The surface this nanobody covers is built from two stretches of strand and their neighbouring loops, with aliphatic side chains, a tryptophan and a proline lying among charged residues. It belongs to a serine/threonine kinase protein from Cyanophyceae, of which we may be seeing a single domain. All structures and binding effects here are computed predictions, not experimental findings.

Target sequence: MITLSLMNPAQGTSIRDWSFTEETVIRIGRAPDNEVVLLSSVVSRHHVELRRERAHWEIFSLGANGTFIDGEQVTDQAKLMDGATIRLAASGPIIQVKIDHP

Starting nanobody: QVQLQESGGGLVQAGGSLRLSCAASGNISSIYATGWYRQAPGKEREFVAGIELGETHYADSVKGRFTISRDNAKNTVYLQMNSLKPEDTAVYYCAAFLLDAPPPYWGQGTQVTVSS

Structure prediction before any mutation:
């Protein structure tokens, strides 16, 4: 199971959580066909794709304004660790990742 | 199931105003965002305005002219459209985005026609 939490940066608390148990691809972006839709204007229509590999998750940065994990920009793809913080664009939404293994 | 009912479309002269309504019913508790989209003939459906967790968002083409708002008591989202232009002519769709259902729910659309 993977849980994505939209964070309030001023308070450090979760505003909203999405939980996925069976999905192997999770798309994040402004377009309505994403699994997680974030309407901020700095977010690309198709900004981030999370893909489950056998034992881990990968994150693919597709957005024009970039994707940042724990403050470092993803150039292409990266392994997504439990507890990672994803920021869509340098000033955009913050998503905290929780990965639970059965 | 979520049901969305749009209303408020019609024919209006350029420079005029319309207010669209999107009333939500059914299992609405998981809705985290509501948006307005529009589709002109021969064009792709495009984002107009949205409310996501209390924050409002607008396409550049409508900023300063359109205002989105929500009445929580009526479970209704409104789009106030002012200073309408012929290029605003389209079918306007309401969409509700749910935490537990990847594809959004769509209304059936309401026609807005702005004559010059």
């Amino acid at each position: 199971m993977i849980t994505l939490s939209l964070m309030n940066p001023a308070q450090g608390t979760s505003i909203r959580d999405w939980s996925f148990t069976e999905e192997t691809v999770i798309r994040i972006g402004r377009a309505p066909d994403n699994e997680v839709v974030l309407l901020s204007s700095v977010v690309s229509r198709h900004h981030v794709e999370l893909r489950r590999e056998r034992a881990h998750w990968e994150i693919f940065s597709l957005g024009a304004n970039g994707t940042f994990i724990d403050g470092e920009q993803v150039t292409d793809q990266a392994k997504l660790m439990d507890g990672a913080t994803i920021r869509l664009a340098a000033s955009g939404p913050i998503i905290q990742v929780k990965i639970d293994h059965p | 199931q979520v049901q969305l009912q749009e209303s408020g479309g019609g024919l209006v002269q350029a420079g005029g105003s319309l207010r669209l309504s999107c009333a939500a019913s059914g299992n609405i508790s998981s809705i985290y965002a509501t948006g307005w989209y529009r589709q002109a003939p021969g064009k792709e459906r495009e984002f107009v305005a949205g409310i996501e967790l209390g924050e409002t968002h607008y396409a550049d083409s409508v900023k300063g002219r359109f205002t989105i708002s929500r009445d929580n008591a009526k479970n209704t989202v409104y789009l106030q459209m002012n200073s309408l232009k012929p290029e605003d002519t389209a079918v306007y769709y309401c969409a509700a985005f749910l935490l537990d259902a990847p594809p959004p729910y769509w209304g059936q659309g309401t026609q807005v026609t702005v004559s010059s």

Numbering runs sequentially along each chain, with no antibody scheme applied. At the outset, Y32 in the binder's CDR1 lies against target R16, W18 and V37 and hydrogen-bonds to the V37 backbone. In CDR2, E52 and H57 bond to the backbone of target L39, while L53 meets target L6, I15 and R16. CDR3 places F97 on target P32 and V37, L99 on target R16 and W18, and P102 on target E35. From the framework, Y37 and W106 touch target P32, and F47 touches target L39. This design is our initial reference, meaning the best so far, and each mutant is built on the reference and compared with it.

A33->F/F97->L — predicted call: much worse. In the reference, A33 in CDR1 only grazes target L39, while binder F97 covers target P32 and V37. The mutant cannot be placed with confidence. Crowding from the new ring or loss of the old one could be responsible, and this pair does not separate them.

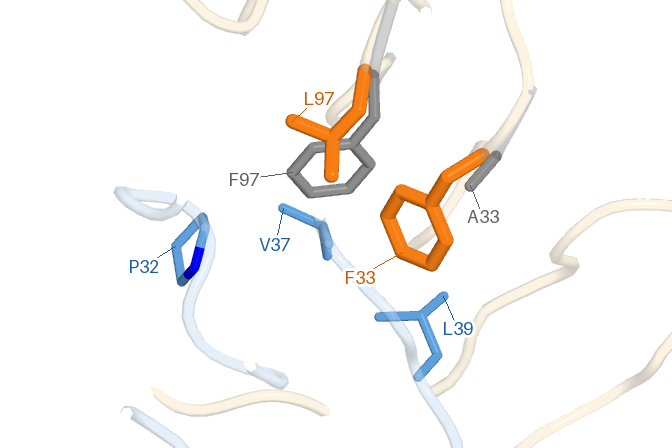
A33->F/F97->L laid onto the reference pose near target P32, V37 and L39, with old side chains gray, new ones orange and target residues blue. The close-ups each come from a single predicted structure, whose polar contacts are dashed; the text goes by what most predictions agree on, which may be fewer bonds.

The E52->M mutant is one to drop, with far weaker binding predicted. The CDR2 glutamate rests against target L38 and L39 and hydrogen-bonds to the L39 backbone. Methionine has similar reach but is a poor acceptor, which may be why no reliable pose emerges.

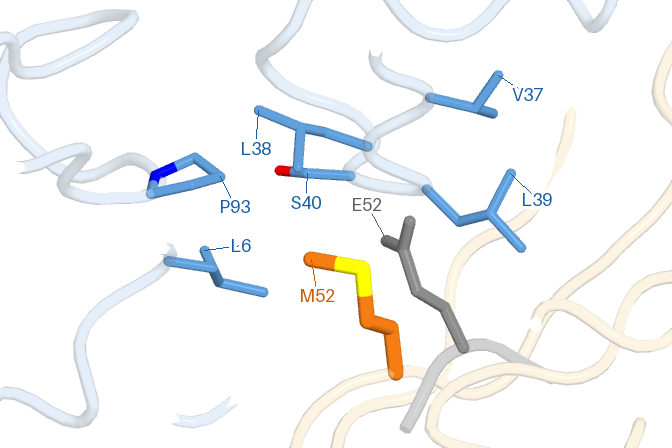
E52->M, with target V37, L38, L39 and S40 among the residues drawn.

Under L53->M/P102->Y, the computed affinity hardly moves, and the reference stands. In CDR3, Y102 keeps the contact with target E35, adds D33 and N34, and hydrogen-bonds to target R27 and the D33 backbone. In CDR2, M53 retains target R16 but gives up L6 and I15. Binder Y32 also loses its packing against target V37, and binder E52 its L38 contact and L39 bond. Gains and losses plausibly cancel.

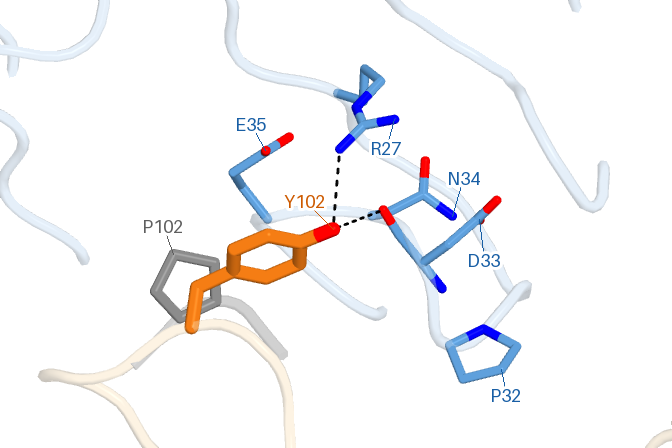
P102->Y beside target R27, D33, N34 and E35.

The model suggests that I51->Y/L99->V leaves affinity higher than before, so both replacements enter the reference. Position 51 in CDR2 only brushes target L39 with either side chain, and V99 in CDR3 sits on target R16 and W18 just as leucine does. The contacts explain neither the gain nor which replacement supplies it.

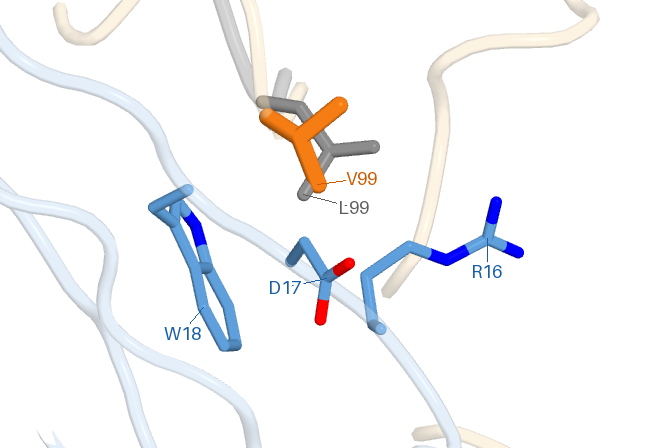
L99->V against target R16, D17 and W18.

Following P104->S, the complex is predicted to be much more stable, and the serine is carried forward. Both proline and serine make only glancing contact with target P32, so the cause is not evident at the interface. Perhaps removing proline's backbone constraint lets CDR3 settle more comfortably.

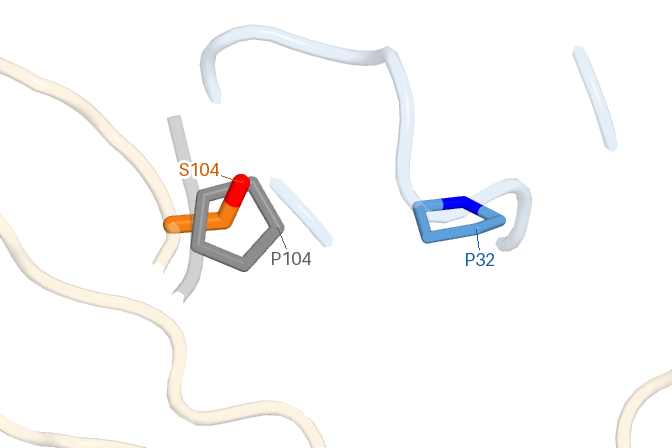
P104->S near target P32.

G50->R — predicted call: much worse. This CDR2 glycine lies just within reach of target L39, and with arginine there the binder has no dependable placement. I suspect there is no room for a long, charged side chain so near a leucine already surrounded by binder F47, E52 and H57.

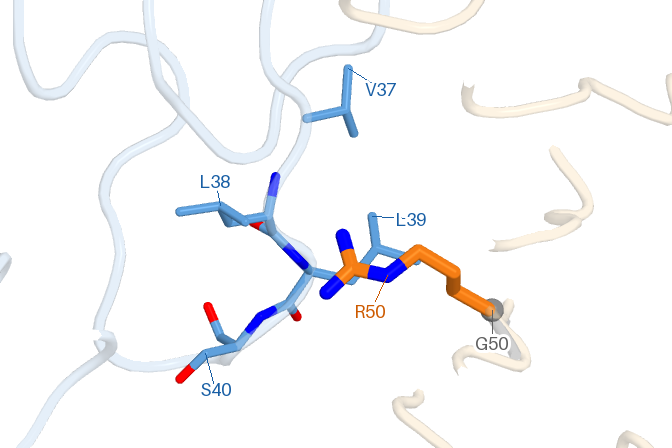
G50->R laid onto the reference pose, beside target V37, L38, L39 and S40.

The L53->F mutant is a keeper, predicted to bind better, and becomes the reference. Leucine at this stage reaches target I15 and R16, whereas phenylalanine spans L6 and W18 as well. The backbones of binder S29 and S30 also gain hydrogen bonds to target R16. A broad ring seems to fill this largely nonpolar patch better, and may help hold the arginine toward CDR1.

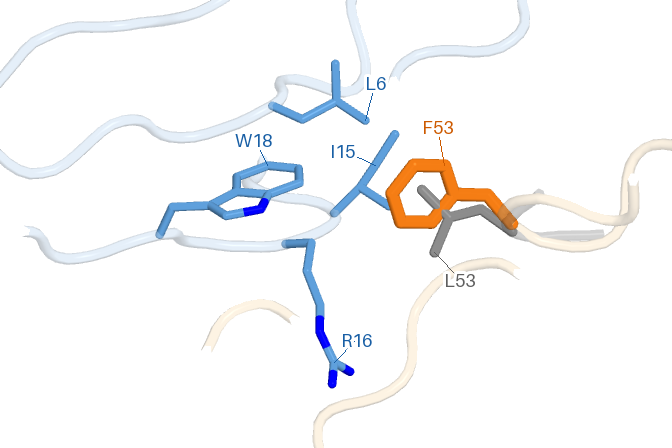
L53->F among target L6, I15, R16 and W18.

Under E52->V/S104->I, the modelled affinity falls steeply. Binder V52 still touches target L39 but loses the backbone bond and the L38 contact, while I104 in CDR3 meets target V37. The whole pose shifts: binder Y32 leaves target W18 and picks up L6 and I15, framework Y37 bonds to the backbone of target R30, and both serine bonds to target R16 disappear. Losing the glutamate is the likelier cause, given E52->M, though isoleucine may contribute.

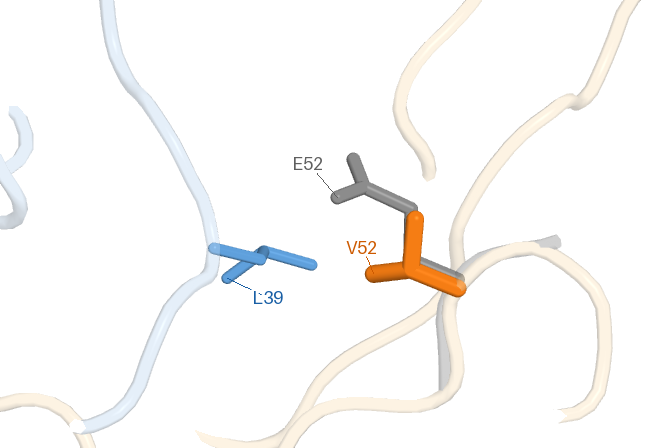
E52->V near target L39, with the old binder laid onto the new pose.

The model suggests that V99->Y leaves affinity far lower than before. In the current reference, this CDR3 valine contacts target R16, D17 and W18. Tyrosine keeps R16 and W18 but loses D17, and binder S30 no longer bonds to target R16. The ring may be too bulky here, disturbing the arrangement around the arginine.

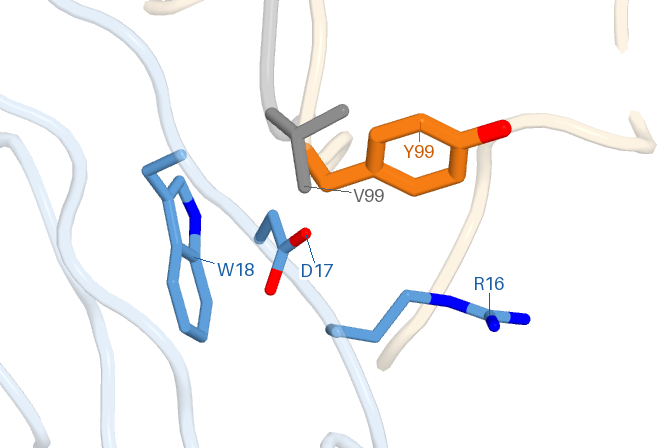
V99->Y against target R16, D17 and W18.

Following I31->Q/Y32->S, the computed complex is far less stable. Of these CDR1 residues, I31 scarcely meets target R16, whereas Y32 lies on target R16 and W18 and bonds to the V37 backbone. No convincing pose remains. Serine is presumably too short to do either of tyrosine's jobs, although the glutamine's share is unknown.

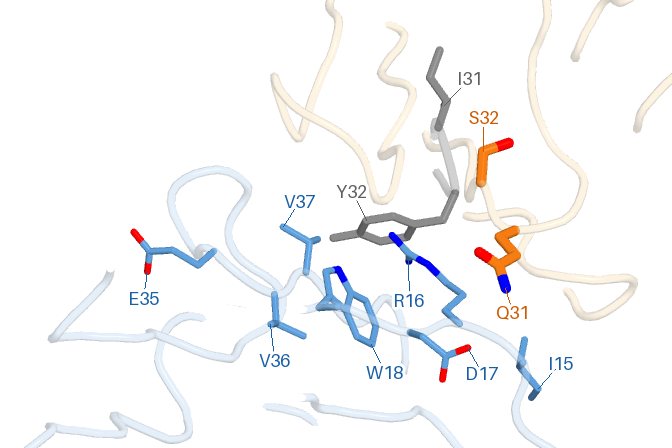
I31->Q/Y32->S with nearby target residues including R16, W18 and V37.

G50->P/P103->E — predicted call: much worse. Binder G50 skims target L39, and P103 in CDR3 rests on target E35; the mutant's position is too uncertain to read new contacts. Proline could distort the backbone at the start of CDR2, and glutamate could be repelled by target E35. Either might suffice.

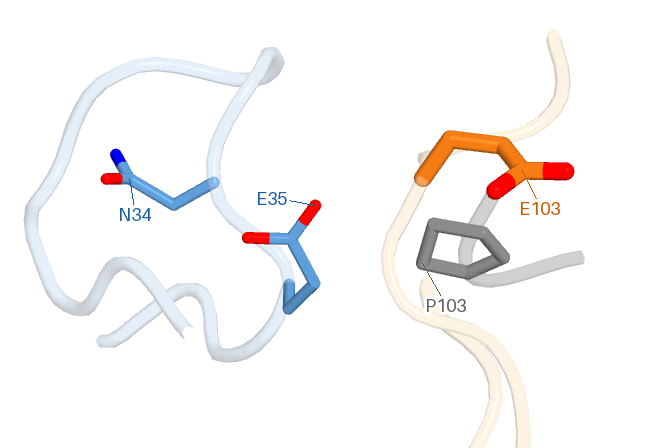
P103->E laid onto the reference pose, next to target N34 and E35.

The S30->W mutant is dropped, as it is expected to bind much worse. Serine in this CDR1 position bonds to target R16 through its backbone. Tryptophan finds no lasting contact, and the neighbouring bond from binder S29 goes too. Even a backbone interaction can depend on the side chain, probably because that side chain influences the shape of the loop.

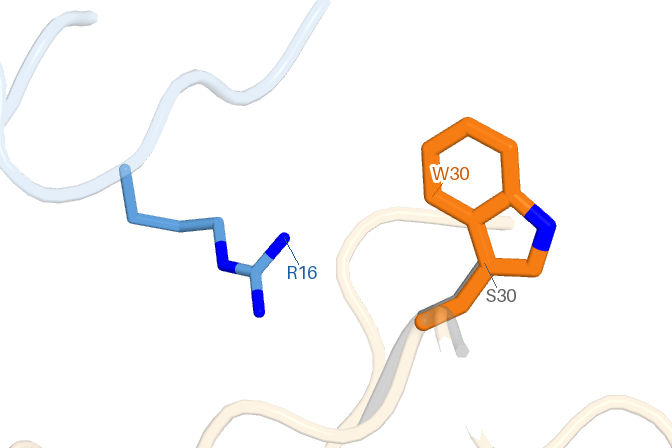
S30->W near target R16.

Under Y32->R, predicted affinity drops sharply. Tyrosine's contacts with target R16, W18 and the V37 backbone give way to an ill-defined complex. Arginine has length and hydrogen-bond donors, but it lacks the ring and would bring a positive charge beside target R16, which is likely a poor trade.

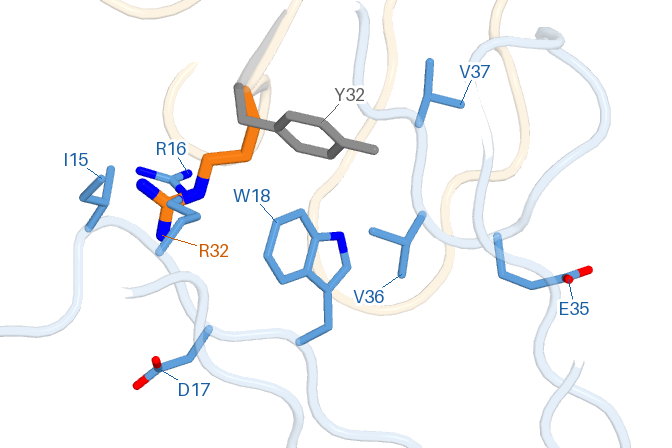
Y32->R laid onto the reference pose, near target R16, W18 and V37.

The model suggests that E52->L/F53->G leaves affinity far below that of the reference. Leucine cannot reproduce glutamate's side-chain bond to the backbone of target L39, and glycine offers nothing to replace the ring over target L6, I15, R16 and W18. With both CDR2 supports removed, no trustworthy pose is found, though the damage cannot be apportioned.

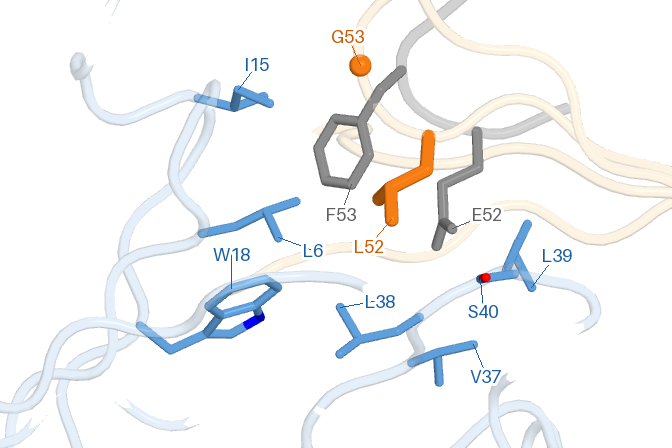
E52->L/F53->G with target L6, I15, W18, L38 and L39.

Following Y32->F, the complex is expected to be much less stable. The ring that lies on target R16 and W18 is preserved and only the hydroxyl is removed, yet the binder no longer docks convincingly. This points to the hydrogen bond with the backbone of target V37 as a central part of what tyrosine provides.

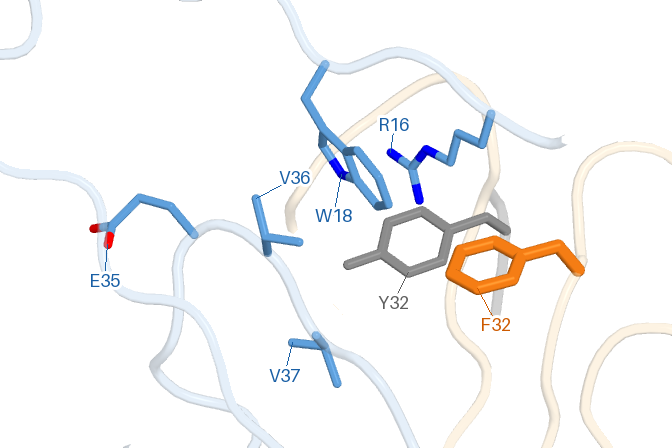
Y32->F beside target R16, W18, E35, V36 and V37.

F97->L — predicted call: much worse. The CDR3 phenylalanine covers target P32 and V37, and with leucine the binding mode is unresolved. This replacement is therefore damaging even without A33->F. Aromatic faces stack well against proline rings, and a smaller, branched side chain apparently cannot substitute.

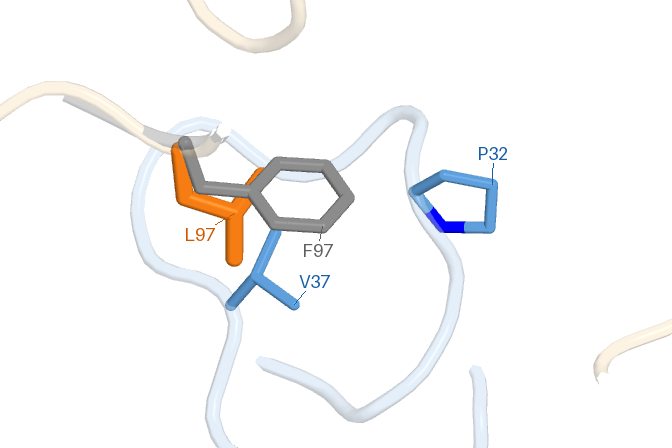
F97->L laid onto the reference pose, against target P32 and V37.

The H57->Y/V99->L mutant is set aside, with weaker binding predicted. In CDR2, Y57 touches target L39 and S40 but lacks histidine's bond to the L39 backbone. Leucine, back at binder position 99, keeps target R16 and W18 but not D17. Target R16 also loses its bonds to binder S29 and S30 and its packing with Y32. Either replacement could account for the decline.

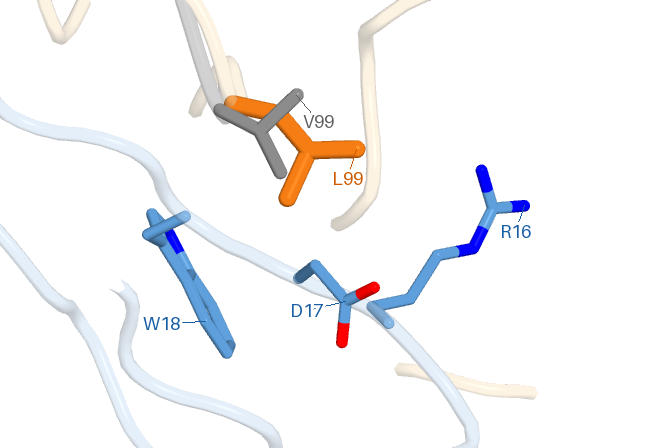
V99->L against target R16, D17 and W18.

Under S104->R, the modelled affinity stays about where it is, so serine remains. Where serine hardly reaches target P32, arginine lies against P32 and D33 and bonds to the backbones of target P32, D33 and N34. However, it also approaches the like charge of target R27, and binder P103 loses contact with target E35. Those costs, along with ordering a flexible side chain, may offset the new bonds.

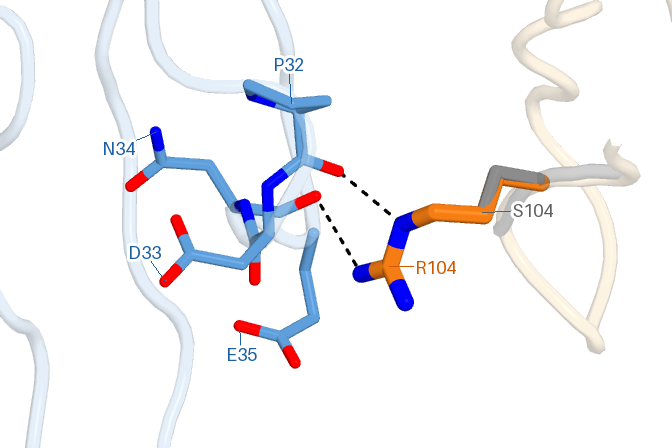
S104->R alongside target P32, D33, N34 and E35.

The model suggests that Y32->M/V99->Y leaves affinity much lower than before. In the reference, both binder residues lie on target R16 and W18, with Y32 also bonding to the V37 backbone and V99 touching D17. The mutant has no well-defined pose. Methionine lacks both ring and hydroxyl, but V99->Y is already harmful alone, so methionine's share is unclear.

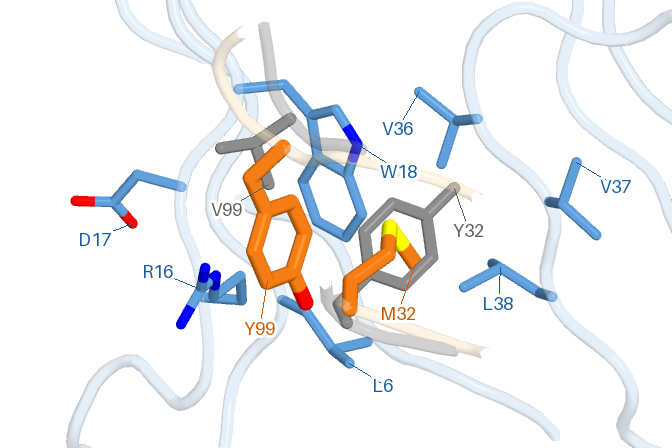
Y32->M/V99->Y laid onto the reference pose, near target R16, D17, W18 and V37.

The best design overall carries I51->Y/L53->F/L99->V/P104->S. It is predicted to bind far better than the starting nanobody, and its interface is modelled with confidence.

Final sequence: QVQLQESGGGLVQAGGSLRLSCAASGNISSIYATGWYRQAPGKEREFVAGYEFGETHYADSVKGRFTISRDNAKNTVYLQMNSLKPEDTAVYYCAAFLVDAPPSYWGQGTQVTVSS

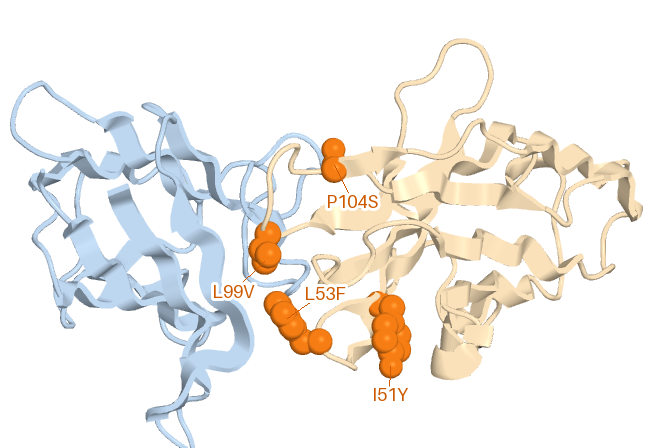
The whole final complex, with the target pale blue, the binder pale orange and the side chains that differ from the start as orange spheres.

For this target, the predictions favor a binder that hydrogen-bonds to the exposed backbone at V37 and L39 and covers the nonpolar surfaces on either side. On the binder, that means tyrosine at 32, hydroxyl included, glutamate at 52 and, less certainly, histidine at 57. Phenylalanine suits position 53, over target L6, I15, R16 and W18, and position 97, over target P32 and V37. Framework Y37, F47 and W106 complete the contact surface, though their importance is untested.

Around that core, the predictions favor compact binder residues: serine at 30, where the CDR1 backbone engages target R16, glycine at 50 and valine at 99. Position 104 does better with serine than with proline, and arginine does about as well as serine. The things to avoid are bulk at 30, 50 or 99, loss of the ring at 97, and any replacement that gives up the hydrogen bonds at 32 or 52. Extra contacts with the target loop around D33 bring no net predicted gain in the mutants that make them.